# Editing an antibody against a PRD domain protein

The target is a PRD domain protein (TIGR03582 family) from Dielma fastidiosa.

Target sequence: MKLKYLDTILNNSDVSAEVSEEIVRCMKQVDEKLKQLKIEFSDENAEMVFTNHLVALTKRILSKEFIPDLDDSLMEGVSLQAMQLSEELVKDLFESHGCEVNKSELFLVATHIQLYLENRKDGKNNE

Starting antibody Fv, with heavy (HC) and light (LC) chains each numbered sequentially: VH: QVQLVQSGAEVKKPGSSVKVSCKASGGSLRYSVVSWVRQAPGQGLEWMGWIILIFGKANYAQKFQGRVIITADESSNTAYMELNSLKSEDTAVYYCAKIDLEKLFISDGNRGLALDIWGQGTMVTVSS VL: DIVLTQTPLSLPVSLGDQASISCRSSQSVLSSNGNSYLHWYLQKPGQSPKLLIYKASNRDSGVPDRFSGSGSGTDFTLKISRVEAEDLGVYFCSQVSSSAPLTFGAGTKLELK

None of these antibodies has been made or tested, so every structure and binding effect here is a prediction.

## 1. What does L to W at HC position 104 do?

Predicted affinity is far lower. HC L104, in CDR-H3, rests against the target's L108. Tryptophan keeps that contact, reaches target I67 and P68, and makes a backbone hydrogen bond to target R60. However, HC W50, I54 and F55 each lose a contact, suggesting that the bulky ring fits at its neighbors' expense.

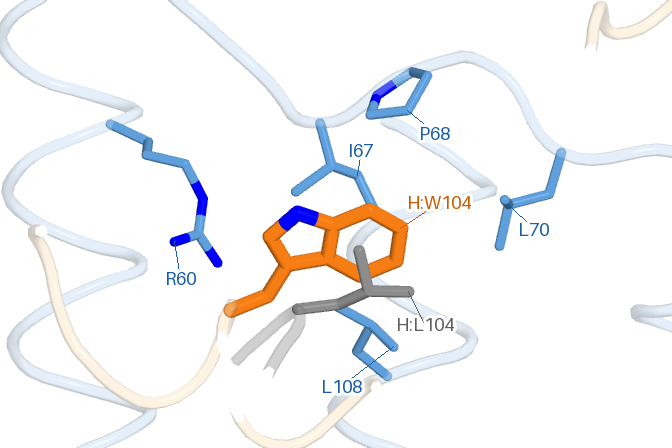
L to W at HC position 104 near target R60, I67, P68, L70 and L108, with the old side chain gray, the new one orange and the target blue. In every panel, a dashed line is a polar contact in that particular model; the text counts only contacts that most of the models share.

## 2. What about V to A at HC position 33, F to L at 105, I to L at 106 and N to F at 110?

The design scores far below the parent, the best design so far, and has no reliable pose. In the parent, HC V33 meets target L74, HC F105 lies against target V49, H53, L108 and H112, and HC I106 touches target N52. Shrinking HC 33 and 105 may weaken hydrophobic packing, but no single edit can be blamed.

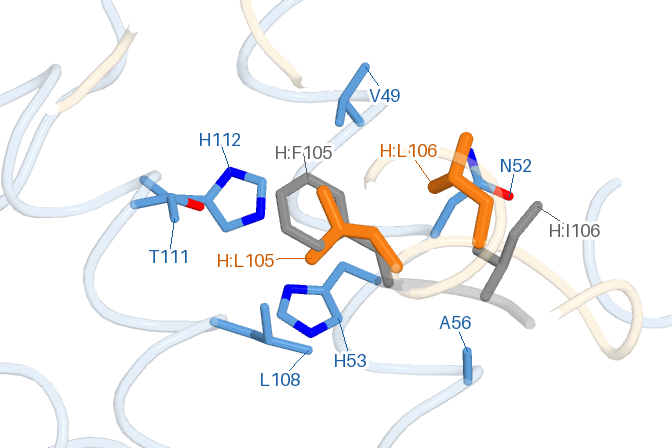
F to L at HC position 105 and I to L at 106, near target V49, N52, H53, L108 and H112.

## 3. How do I to F at HC position 54, N to T at HC 59, N to L at LC 33 and A to R at LC 100 fare?

Together they leave predicted affinity far lower. LC R100 forms a salt bridge with target D71, HC T59 hydrogen-bonds to the target's S73 backbone, and LC L33 meets target K64 and F66. Against that, HC position 54 loses target Q114, and HC Y31, V33 and W50 all give up contacts. The new bonds may not repay the disturbed packing.

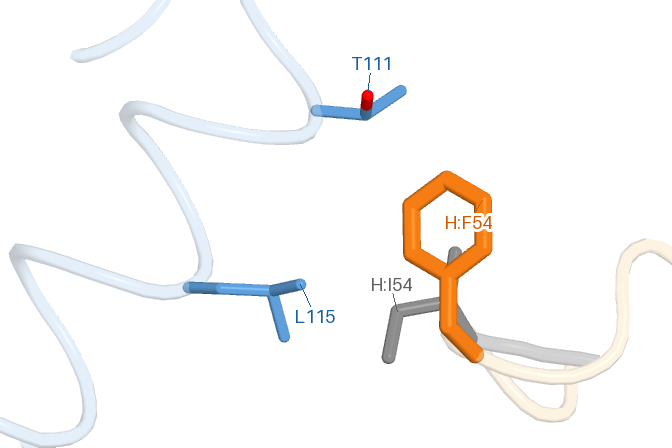
I to F at HC position 54 beside target T111 and L115, with the old binder laid onto the new pose.

## 4. What happens with N to K at LC position 33?

This design scores far below the parent. The CDR-L1 asparagine only grazes target F66, I67 and P68. Lysine reaches target D69 but forms no salt bridge, while HC W50 loses target D71 and HC I52 loses target F107. A nearby opposite charge is apparently not enough.

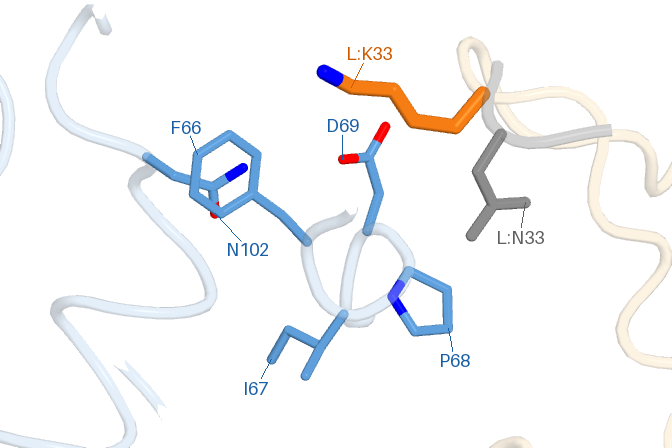
N to K at LC position 33, near target F66, I67, P68 and D69.

## 5. What comes of K to R at HC position 57, L to T at HC 104, S to R at LC 32 and N to S at LC 33?

Predicted affinity is far lower, and the pose is too uncertain to read. The edits replace the leucine beside target L108, the serine that hydrogen-bonds to target D69 and the lysine against target G77. Any of these could matter.

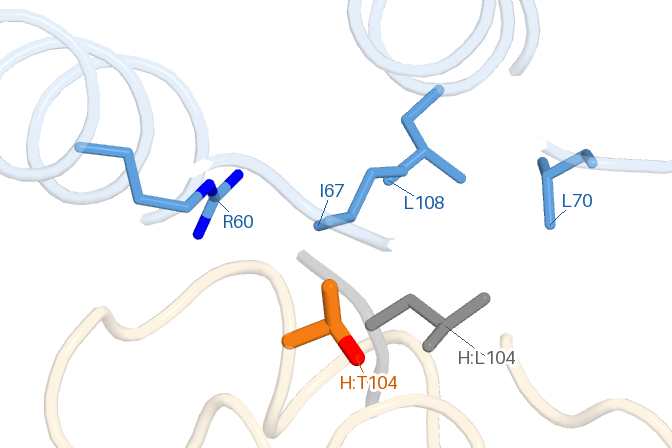
L to T at HC position 104, near target R60, I67, L70 and L108.

## 6. What about S to Y at HC position 32, F to M at HC 105, I to T at HC 106 and L to V at LC 30?

The combination scores above the parent and replaces it. HC M105 keeps the phenylalanine's contacts with target H53, L108 and H112, and the backbone hydrogen bond to target R60. It trades target V49 for T111, while HC Y31 does the reverse. HC T106 lets go of target N52, and the other edited sites make no lasting contact. Flexible methionine may suit this partly hydrophobic surface, though the credit belongs to the set.

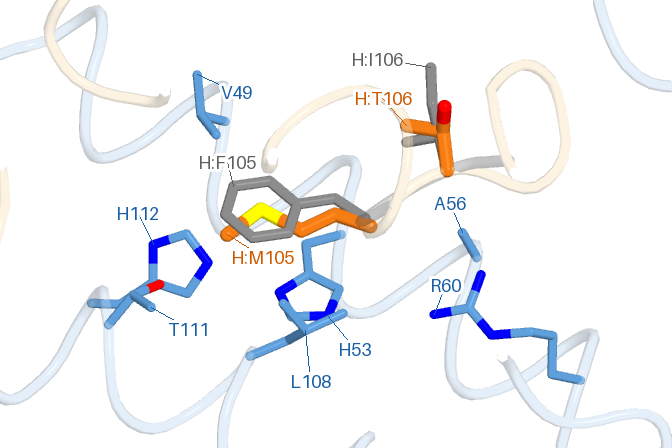
F to M at HC position 105 and I to T at 106, near target H53, R60, L108, T111 and H112.

## 7. How do I to M at HC position 54, N to S at HC 59, S to I at LC 97 and S to T at LC 98 compare?

Predicted affinity is lower. In CDR-H2, HC position 54 swaps target T111 and Q114 for L115, and HC S59 gains a hydrogen bond to target S73. In CDR-L3, LC I97 only skims the target and LC position 98 loses its backbone hydrogen bond to target D71. The losses may outweigh the gains.

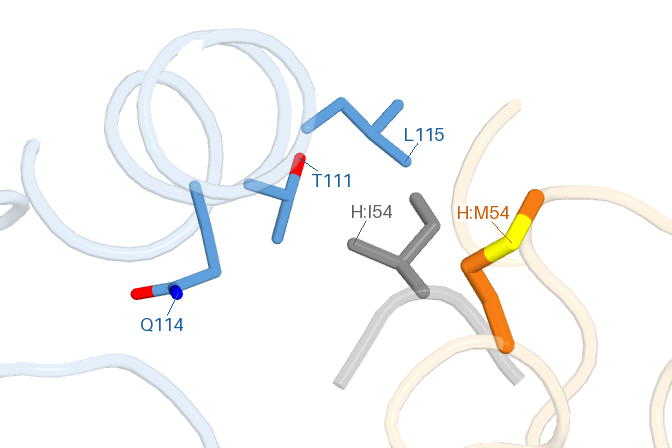
I to M at HC position 54, near target T111, Q114 and L115.

## 8. What is the effect of R to H at HC position 30?

It scores below the parent. The CDR-H1 arginine touches target L115 and forms a salt bridge with target D43. Histidine, shorter and mostly uncharged, keeps only the L115 contact, so the missing charge pair is the likely cost.

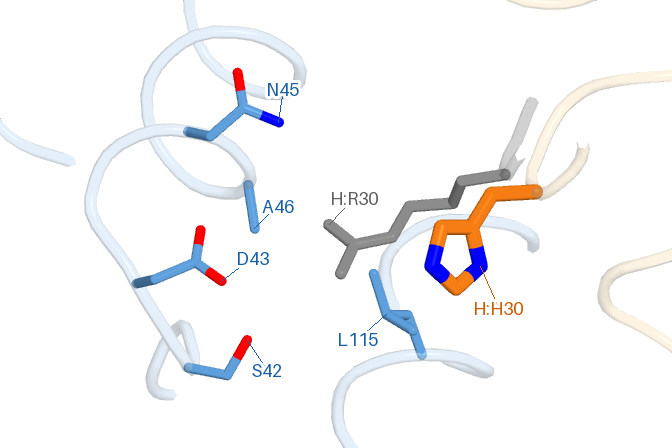
R to H at HC position 30, near target D43 and L115.

## 9. What does N to K at LC position 35 do?

Predicted affinity is higher, and this becomes the parent. Neither side chain holds a stable contact with the target. Elsewhere, HC W50, HC L104 and LC S31 pick up target D71, I67 and P68 respectively, while HC I54 and F55 shed contacts. Extra positive charge might complement the target's acidic loop around D69, but the contacts do not establish a cause.

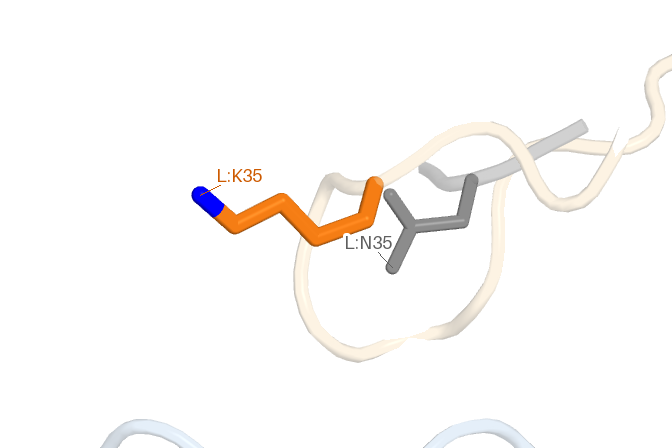
N to K at LC position 35, with no target residue close enough to draw.

## 10. What follows from T to W at HC position 106, S to L at HC 107, S to Y at LC 32 and Y to V at LC 37?

The result scores below the parent. HC W106 reaches target N52, and HC L107 meets target V55, A56 and K59. But LC position 32 loses its hydrogen bonds to target D69, and LC position 37 leaves target P68. The pose shifts and HC R30 loses its salt bridge, so the new packing seems to come at the price of established anchors.

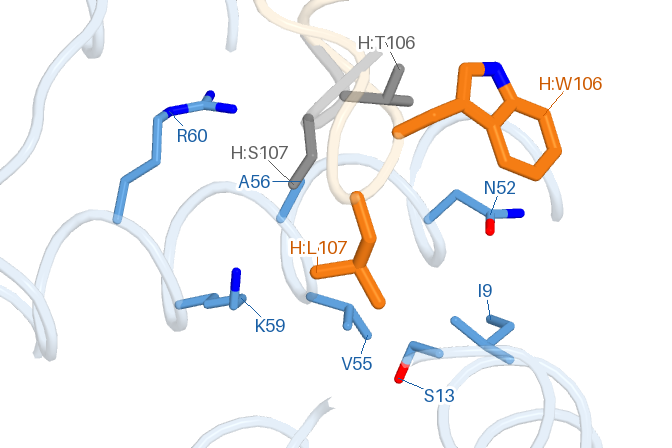
T to W at HC position 106 and S to L at 107, near target N52, V55, A56 and K59.

## 11. What about V to I at HC position 33, I to L at 52 and S to G at 107?

Predicted affinity is higher, and these edits carry forward. HC I33 stays on target L74 with a slightly larger hydrophobic side chain. HC L52 loosens its hold on target L74 and F107, and HC G107 remains marginal, near target R60. The contacts offer no clear explanation for the gain.

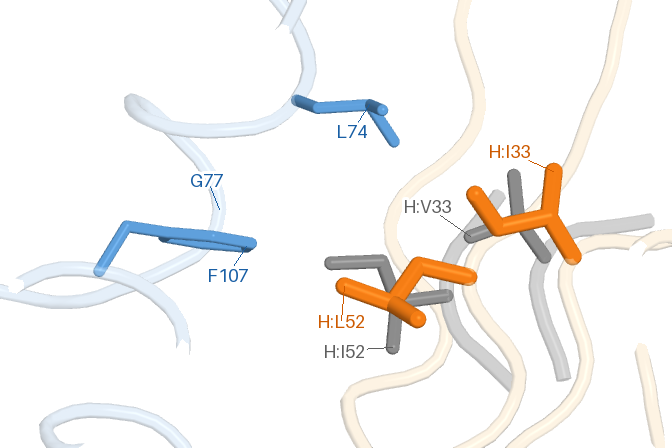
V to I at HC position 33 and I to L at 52, near target L74, G77 and F107.

## 12. How do D to E at HC position 108, S to F at LC 31 and P to Q at LC 101 fare?

The design scores about level with the parent, which stays. LC F31 keeps target P68 but loses the serine's hydrogen bonds to target D69. Neighboring LC S32 gains contact with that aspartate, perhaps compensating. The other edited sites do not engage the target.

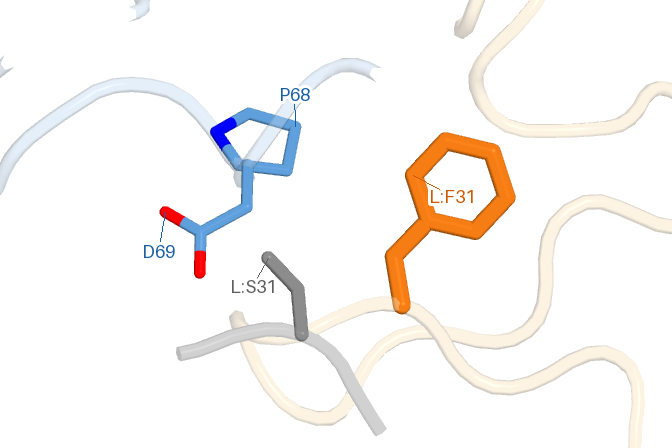
S to F at LC position 31, beside target P68 and D69.

## 13. What happens with I to K at HC position 33, F to S at 55, E to I at 102 and L to Y at 104?

Predicted affinity ends up far lower. HC K33 and S55 hydrogen-bond to the target backbone, but give up packing on target L74 and on target V78, T111 and Q114, respectively. HC I102 stays on target V49 and HC Y104 adds target L70, while LC S31 and S32 lose hydrogen bonds to target D69. Polar side chains are probably poor substitutes on these hydrophobic patches, though the edits cannot be separated.

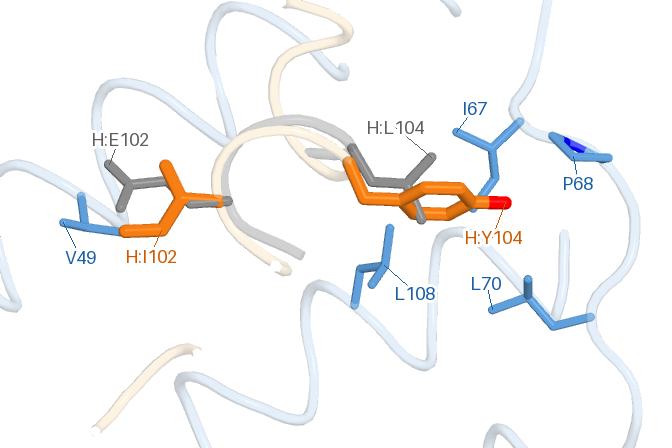
L to Y at HC position 104 and E to I at 102, near target V49, I67, P68, L70 and L108.

## 14. What does S to F at LC position 31 do alone?

By itself, it scores below the parent. The ring lies against target P68 and D69 but has no hydroxyl to bond with the aspartate. LC S32 and N33 also lose hydrogen bonds, to target D69 and F66. The companion edits in design 12 may have offset this cost.

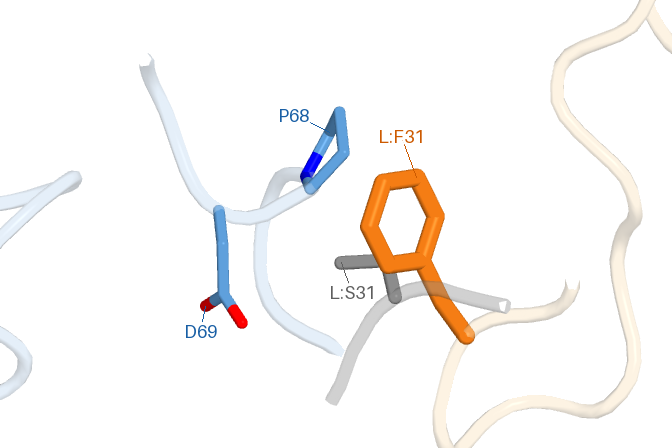
S to F at LC position 31 as a single edit, beside target P68 and D69.

## What does this target want from a binder?

The best is design 11, which also carries the edits from designs 6 and 9. It has a confidently modelled interface and far higher predicted affinity than the start.

Its sequence: VH: QVQLVQSGAEVKKPGSSVKVSCKASGGSLRYYIVSWVRQAPGQGLEWMGWILLIFGKANYAQKFQGRVIITADESSNTAYMELNSLKSEDTAVYYCAKIDLEKLMTGDGNRGLALDIWGQGTMVTVSS VL: DIVLTQTPLSLPVSLGDQASISCRSSQSVVSSNGKSYLHWYLQKPGQSPKLLIYKASNRDSGVPDRFSGSGSGTDFTLKISRVEAEDLGVYFCSQVSSSAPLTFGAGTKLELK

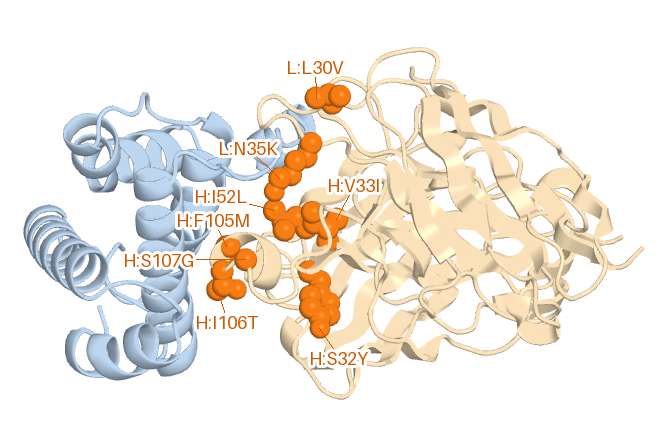
The final complex, with the target pale blue, the binder pale orange and side chains that differ from the start as orange spheres.

The predictions favor hydrophobic side chains at the heavy chain's main contacts. HC L104 covers target I67, P68 and L108, and HC M105 lies on target H53, L108 and H112. HC I33 and W50 meet target L74, HC I54 meets target L115, and HC F55 spans target V78, T111 and Q114.

Around that packing, they favor specific polar partners: arginine at HC 30 for target D43, and small hydrogen-bonding serines at LC 31 and 32 for target D69. Lysine helps at LC 35, apparently indirectly.

They disfavor tryptophan at HC 104, histidine at HC 30, lysine at LC 33 and, on its own, phenylalanine at LC 31. Polar replacements at HC 33 and 55 also look risky, though they appear only in combination. Above all, avoid gaining a new contact by disturbing the existing packing and hydrogen bonds.